The starting design was a 76-residue minibinder that lay against its target with one helix and one strand. The target was an acetate–CoA ligase family protein from Candidatus Pacearchaeota, possibly a single domain of it.

Target sequence: MRVLAEKEAEELLEKGGFNVVQRSFCFSRYGLRKSIKKIGFPFVLKAYGRNLFSKSKVEGVKSDVKTYTEALLEFKNLKKIKGSRGVLVQRKIKGKEFFVGLKRDSKSKFTVSFGFFVLNPKGEKEVVLRIFPAVKKKVKEIIKEANKHEKLSKKEKKSLEDFILEFFAFINKNKKISEIIADPLIVDGKNATVTGAKVVFG

Starting binder: MEERERRVIVRISDLGKKNEKLRNRVIRQIRRLRRRIARARDAREFRRLFYPLFDVLIDFARRNPDVEVSARIRIR

Here is the predicted structure of the unmutated complex.
């Protein structure tokens, strides 16, 4: 079993035809400056490195960076995280956030994990995770459930459904891949954009 | 880089009722993970525990195809 670094996972999905957020990888202060000029403010900074996906998903992210001085401070902090090999400068995009994961059960059978947000009666945000076999009818049902909480437009429901079906087609064509995750997947109108990715071989 | 401690609440009623032995094993694993999550020293350790919980739930769902499996995870 081999887990790709997030940069490699994002590149693989982009080559596979998925919309992946504009991002630039850097390893030095000079590289950071170049990446910031390429991406523009505001942006998100993320730690990059092998095995950091599960460790740094929230901790290793700084959003709404508005100045170079702030960016440099956060760059230094993200580099200190054990296993960090550099920093991802990522365009900040808005939209409704989802978790979409596919795990291979057999050659052509998969389990879907799908996550969306709800507000509990106390106004606290919760992630709801649904786990089901990869069947088109179930995908439509879970999107309908998520819509009760996220208020998706007709285009957004279509975008999300299409993304999940394409995700399935992609893993099915790539037999060495055992798991793929888009987290967050950000949906805004006709766009479903991968802003974090995990790919596992074997 | 100190952050406030966060909690994950998993409601076991969402696991379904078939295959009681496997369900009980999954519930015990979730209780073990919840304790570790509650003791996480920083946000990085807290988040590290999140995806192994998904793996436990997915494995249970694969072994119980007739059962709808879900969880609610509160992030504070």
């Amino acid at each position: 079993m081999r887990v790709l670094a997030e940069k490699e996972a994002e590149e693989l999905l982009e080559k596979g035809g998925f919309n992946v957020v504009q991002r630039s990888f850097c390893f030095s202060r000079y590289g950071l400056r170049k990446s910031i000029k390429k991406i523009g403010f505001p942006f998100v900074l993320k730690a990059y490195g092998r095995n950091l996906f599960s460790k740094s998903k929230v901790e290793g992210v700084k959003s709404d960076v508005k100045t170079y001085t702030e960016a440099l401070l956060e760059f230094k902090n993200l580099k200190k995280i054990k296993g960090s090999r550099g920093v991802l400068v990522q365009r900040k995009i808005k939209g409704k956030e989802f978790f979409v994961g596919l795990k291979r059960d057999s050659k052509s059978k998969f389990t879907v994990s799908f996550g969306f947000f709800v507000l509990n009666p106390k106004g606290e945000k919760e992630v709801v995770l649904r786990i089901f076999p990869a069947v088109k009818k179930k995908v439509k049902e879970i999107i309908k459930e998520a819509n009760k909480h996220e208020k998706l437009s007709k285009k957004e429901k279509k975008s999300l459904e299409d993304f999940i079906l394409e995700f399935f087609a992609f893993i099915n064509k790539n037999k060495k891949i055992s798991e793929i995750i888009a987290d967050p997947l950000i949906v805004d109108g006709k766009n479903a954009t991968v802003t974090g990715a995990k790919v596992v071989f074997g | 880089m100190e952050e406030r401690e966060r909690r994950v609440i998993v409601r076991i009623s969402d696991l379904g009722k078939k295959n009681e032995k496997l369900r009980n094993r999954v519930i015990r694993q979730i209780r073990r993970l919840r304790r570790r999550i509650a003791r996480a020293r920083d946000a990085r350790e807290f988040r590290r525990l999140f995806y192994p919980l998904f793996d436990v739930l997915i494995d249970f769902a694969r072994r119980n195809p007739d059962v709808e499996v879900s969880a609610r995870i509160r992030i504070r």

All the structures here were modelled, so every effect on binding is a prediction and not a measurement.

The binder's second strand ran alongside a target strand, with the backbones of V69, A71 and I73 hydrogen-bonded to the target's I131, L129 and V127. From its third helix, Y51, F54 and I58 covered a hydrophobic patch that included the target's F99, L129 and I131. Around the edges, binder arginines formed salt bridges: R44 with the target's E59, R62 with D105, and R72, R74 and R76 with E124 or E126. Each step changed the parent sequence, meaning the best design up to that point, and was compared with it.

Carrying R11M+I73V, the binder was predicted to interact with the target about as well as the parent sequence did. Binder R11, in the first strand, had made no lasting contact, while I73 had paired with the target's V127. The variant could not be placed reliably, so there were no new contacts to interpret. Neither change was kept.

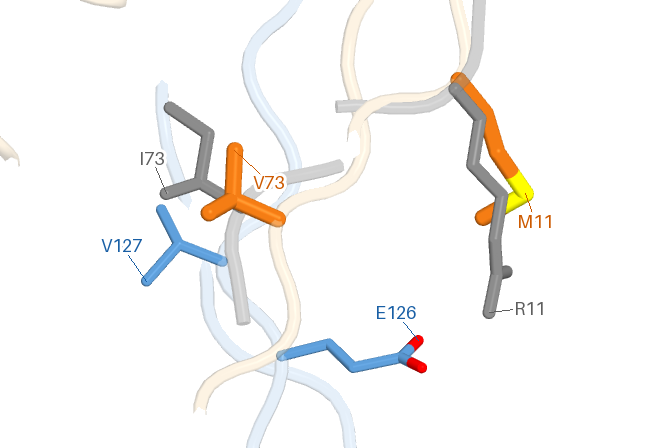
R11M+I73V with target E126 and V127, showing old side chains in gray, new ones in orange and target residues in blue. Throughout, dashed lines are the polar contacts of just the one model drawn; the text follows the consensus of the predictions, so the two can differ.

With V69I+S70E, predicted binding was enhanced. Binder I69 kept the backbone bond and side-chain contact with the target's I131, offering it a little more hydrocarbon. Binder E70 lost the serine's hydrogen bond to the target's R130 but still lay against that arginine, a plausible neighbor for an acid, although the target's negative E145 was also close.

The pose shifted too. Binder R48 gained a salt bridge to the target's E59 and E68 reached its F132, while binder R62 lost its bonds to the target's R104 and D105. Neither change could be credited alone, and both entered the parent sequence.

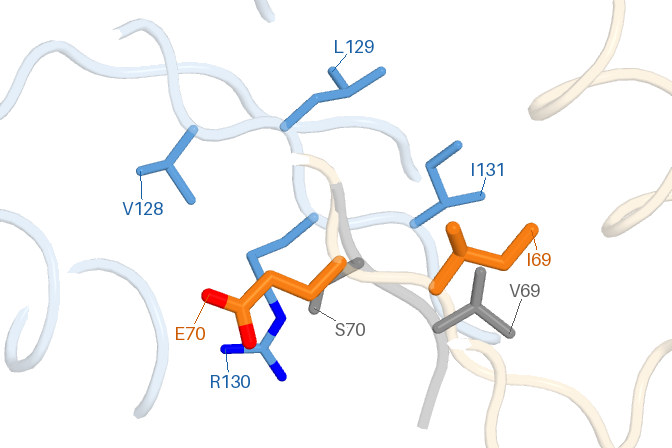
V69I+S70E beside target V128, L129, R130 and I131.

I73V on its own appeared detrimental to binding in the model. The shorter residue kept the backbone bond to the target's V127, as might be expected of a strand-friendly valine. Farther away, binder R48 lost its bridge to the target's E59 and binder E68 met K138 on the target. Nothing at the changed position explained the decline, and isoleucine stayed.

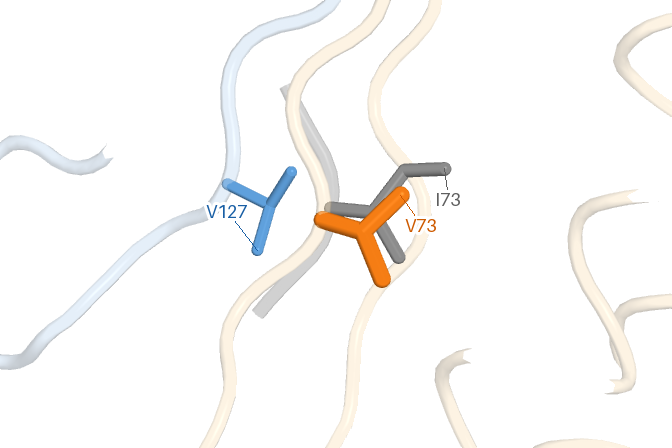
I73V next to target V127.

For R48Y, the predicted verdict was a loss. The arginine, on the binder's third helix, had paired with the target's E59, whereas the tyrosine leaned on its K57 and V58. A neutral ring may have suited this charged surface less well. Binder R62 recovered its bonds to the target's R104 and D105, but the variant still fell short and was dropped.

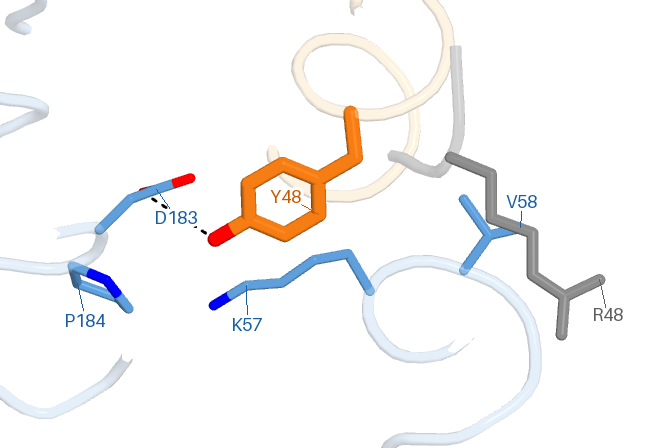
R48Y with target K57, V58, D183 and P184, the old binder laid onto the new pose.

The R48Y+L57Y variant was, as modelled, seemingly a weaker binder. It again removed the arginine that paired with the target's E59, and also put a bulky ring at binder position 57, where leucine had only grazed the target's I131. No dependable pose emerged. Since R48Y had already done worse alone, the tyrosine at 57 could not be blamed for the decline. Both were discarded.

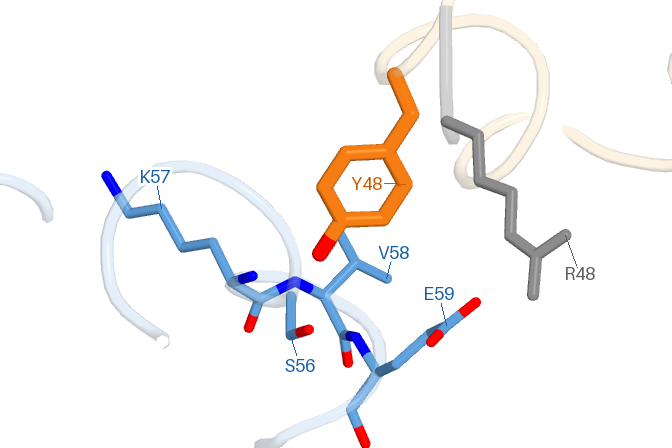
R48Y with target S56, K57, V58 and E59, the variant laid onto the earlier design's pose.

Carrying R62A, the binder formed a predicted interaction stronger than that of the parent sequence. The arginine, late in the third helix, had rested on target residues 103 to 105, with its positive charge near K103. Alanine still touched the target's K103 and D105 and added a backbone hydrogen bond to S106. Binder F54, I58 and P65 also reached the target's V127, F99 and D105, respectively.

Removing a long, positive side chain probably eased repulsion and let the helix settle. Binder R48 lost its bridge to the target's E59, so that pairing was evidently dispensable. R62A was carried forward.

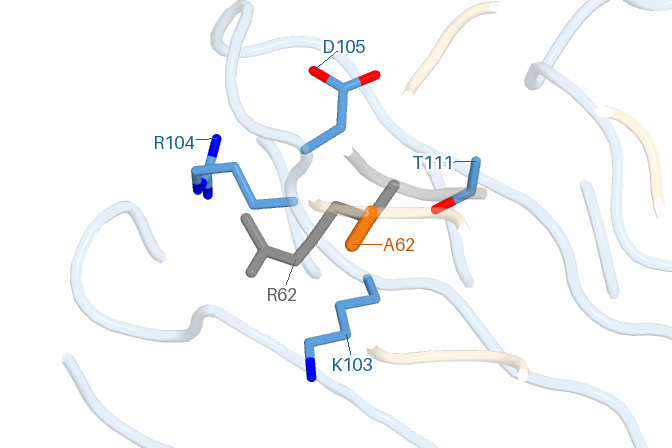
R62A among target K103, R104, D105 and T111.

With R44K, computed binding was enhanced. In the parent sequence, binder R44 had by now formed a salt bridge with the target's E97, and the lysine held no consistent contact at all. Binder F50 came to rest on the target's V127, while binder I75 lost a backbone bond to its K125. These exchanges offered no clear explanation for the gain. The lysine joined the parent sequence.

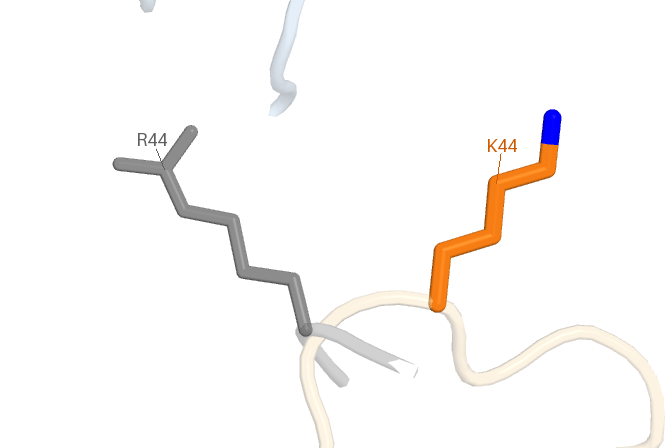
R44K, the old binder laid onto the new pose, with no target residue close enough to draw.

F54L+I69K appeared severely detrimental to predicted binding, and the variant found no trustworthy pose. Binder F54 had spanned the target's F99, V127 and L129, and binder I69 had sat against its I131. Leucine covers less surface than phenylalanine, and lysine brings a charge that a hydrophobic patch accommodates poorly. Either change, or both, could have undermined the interface, and neither was kept.

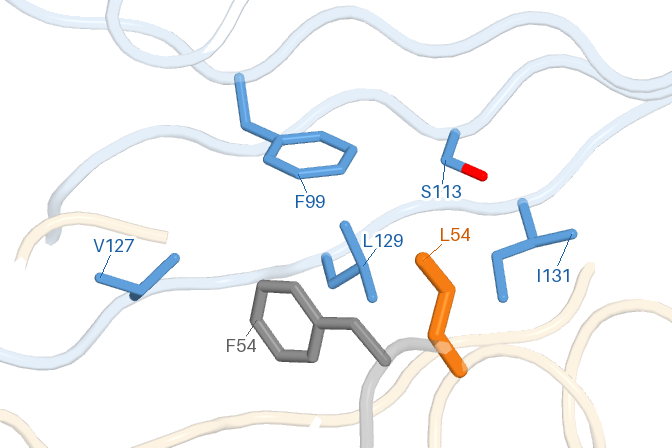
F54L facing target F99, S113, V127, L129 and I131.

For L57A+I73M, the predicted verdict was a large loss. Binder L57 had brushed the target's L129 and I131, and alanine brushed only I131. Binder M73 retained the backbone bond to the target's V127. Elsewhere, binder I75 gained contacts with the target's F117 and K125, while binder R72 lost a bridge to its E145. Such modest differences did not account for so steep a fall. The pair may have disturbed how the binder's helix and strand supported each other, and it was set aside.

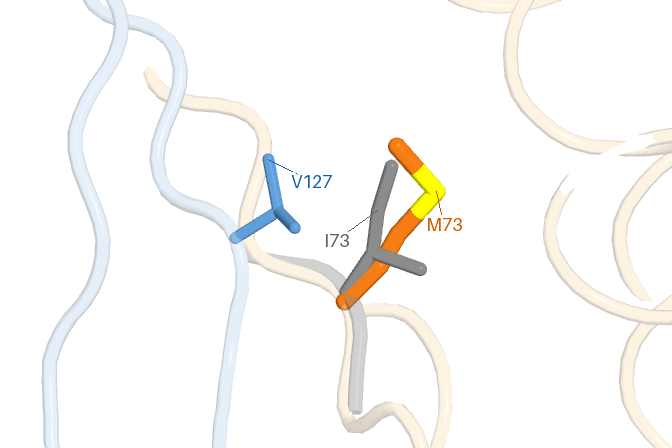
I73M next to target V127.

The P52E+I73V variant was seemingly a stronger binder in the model. Neither proline nor glutamate at binder position 52 held on to the target, and V73 made the usual backbone bond to the target's V127. Binder K44 now lay against the target's V58 and E59, and binder I75 against its F117, though binder R47 lost a bridge to the target's E97.

Proline lacks the backbone hydrogen that a helix normally uses, so replacing it may have steadied the third helix. The step did not separate that possibility from an effect of the valine. Both changes were carried forward.

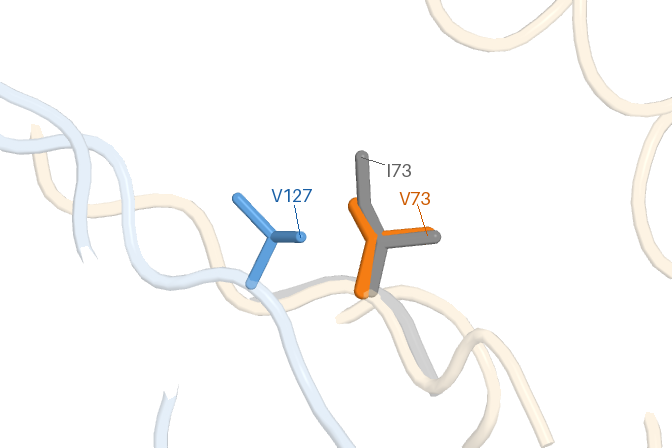
I73V, from the P52E+I73V variant, beside target V127.

Carrying R63K+R76G, the binder had a predicted interaction matching that of the parent sequence. Lysine at binder position 63 skimmed the target's S106, just as arginine had. At the binder's tail, glycine made a backbone bond to the target's K125, which R76 had only grazed. Binder R48 also touched the target's V58. None of this brought a clear benefit, and the parent sequence stood.

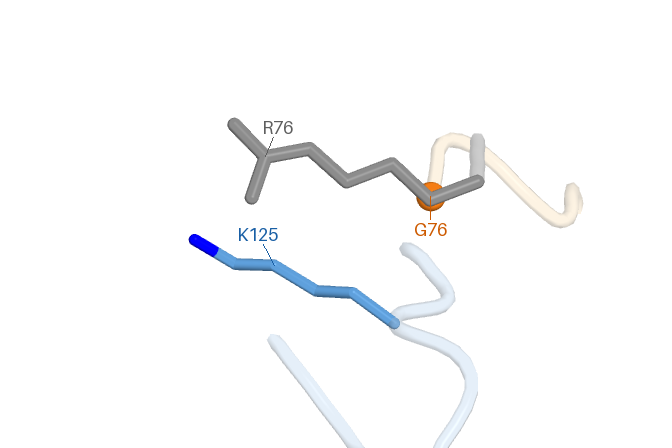
R76G beside target K125.

With R28A, predicted binding was preserved. This position, in the binder's second helix, had no persistent contact with the target in either form, which probably explains why its charge could be spared. The change was not adopted.

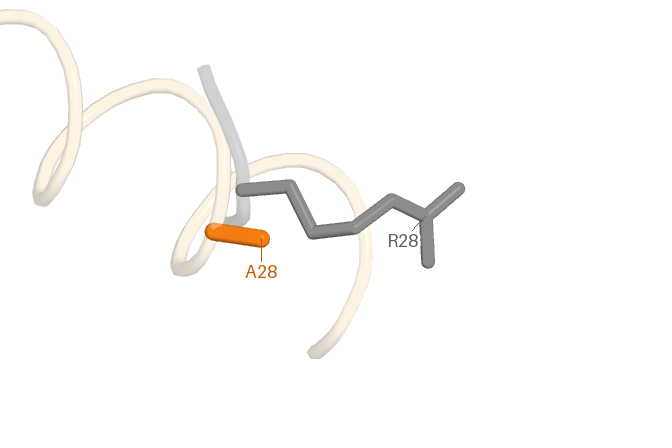
R28A, with no target residue near enough to draw.

M1G appeared inconsequential for modelled binding. The binder's first residue stayed clear of the target as either methionine or glycine. Binder K44 slipped off the target's V58 at no evident cost, and methionine remained.

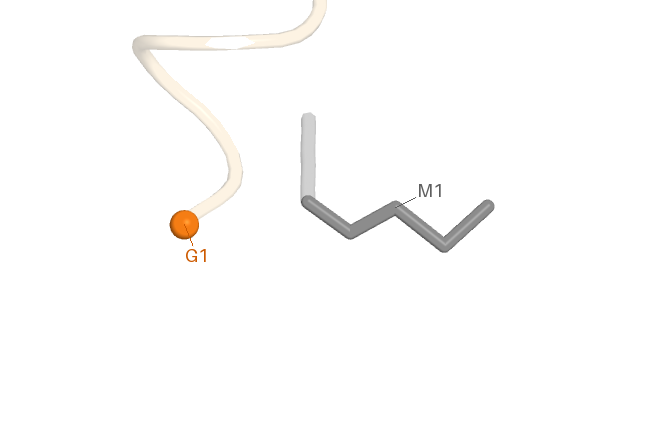
M1G, with no target residue within drawing range.

For R63K alone, the predicted verdict was neutral. Both side chains are long and positive, and both made only glancing contact with the target's S106, so the swap altered little. Arginine stayed.

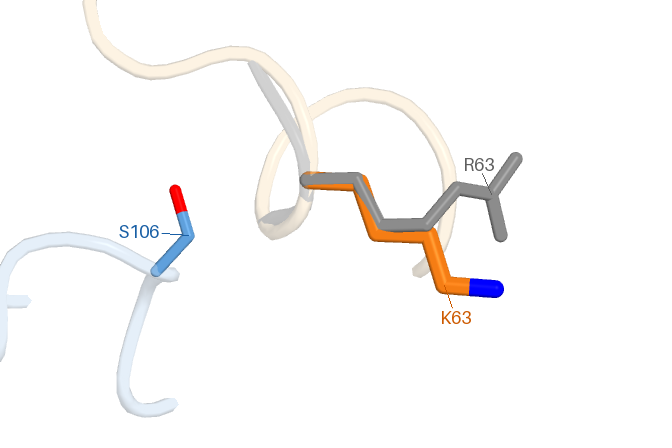
R63K near target S106.

The I9V variant, modelled with the target, was seemingly no different as a binder. It trimmed one methyl group from the binder's first strand, at a position that engaged the target neither before nor after. It was not kept.

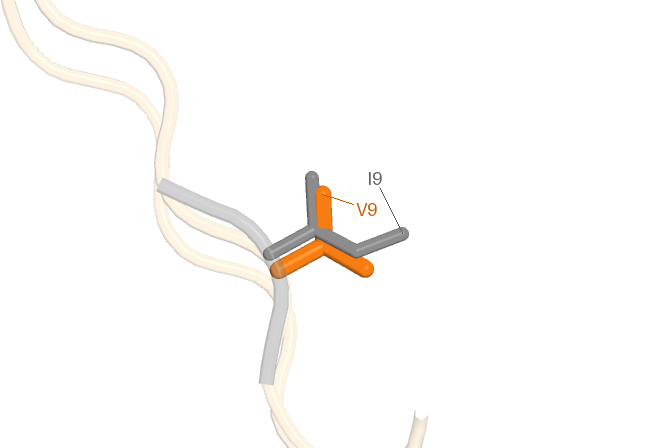
I9V, with no target residue close enough to show.

Carrying E5N, the binder was predicted to hold the target about as well as the parent sequence did. The change removed a negative charge from the first helix, where neither residue had a stable contact. Binder R48 touched the target's V58, as it had in several unrelated neutral variants, so that contact probably reflected variation between models. The parent sequence was unchanged.

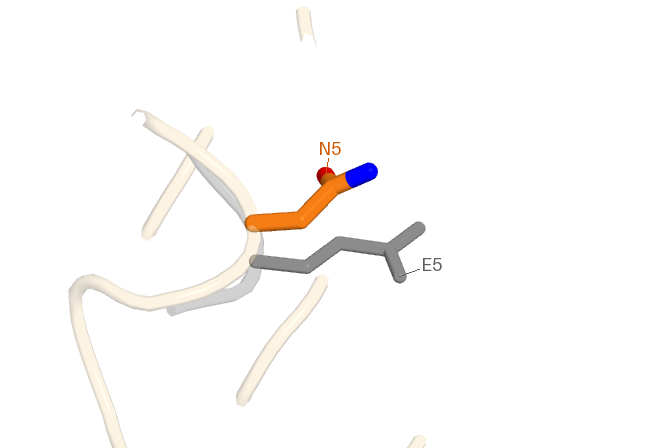
E5N, with no target residue near enough to show.

With V73I, computed binding was preserved. The restored isoleucine made the same backbone bond to the target's V127, although binder F54 lost touch with that valine. Because undoing I73V cost nothing discernible, the earlier gain from P52E+I73V most likely came from P52E. Valine stayed in place.

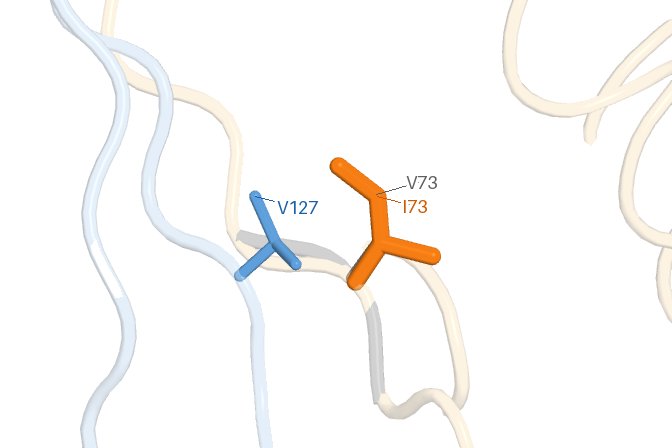
V73I next to target V127.

The best design overall carried R44K+P52E+R62A+V69I+S70E+I73V. It was predicted to bind far better than the starting design, and its interface was modelled with confidence.

Final binder: MEERERRVIVRISDLGKKNEKLRNRVIRQIRRLRRRIARARDAKEFRRLFYELFDVLIDFAARNPDVEIEARVRIR

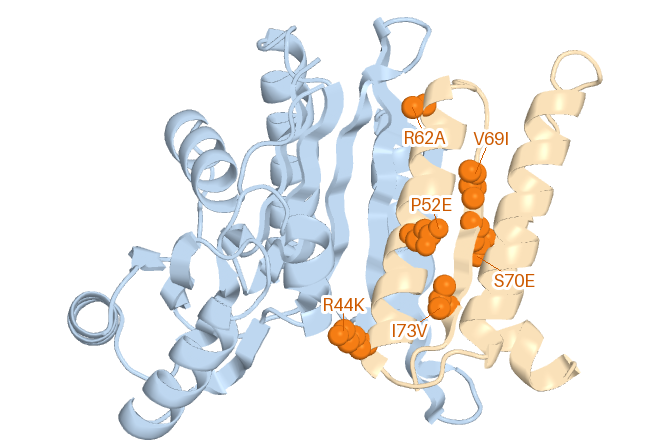
The whole final complex, with the target in pale blue, the binder in pale orange and side chains that differ from the start as orange spheres.

For this target, the predictions favor a binder that pairs with its exposed strand and covers the neighboring hydrophobic patch. Binder positions 69, 71, 73 and 75 supplied backbone bonds to the target's I131, L129, V127 and K125. Branched hydrophobic residues suited 69 and 73, with isoleucine and valine comparable at 73 in the final design but isoleucine preferred earlier. Binder F50, F54, I58 and I75 laid aromatic or branched side chains over the target's F99, F117, V127, L129 and I131.

At the rim, the favored design paired binder D59 with the target's K103, E68 with K138, and R72 with E126, and set binder E70 against the target's R130. The models preferred a small residue to arginine at binder position 62, beside the target's K103, and lysine to arginine at 44. They probably also preferred a helix-friendly residue to proline at 52.

The predictions argue against tyrosine at binder position 48, and most strongly against F54L+I69K and L57A+I73M, which were tested only as pairs. Changes away from the interface mostly made no predicted difference, with the likely exception of removing the proline from the helix that met the target.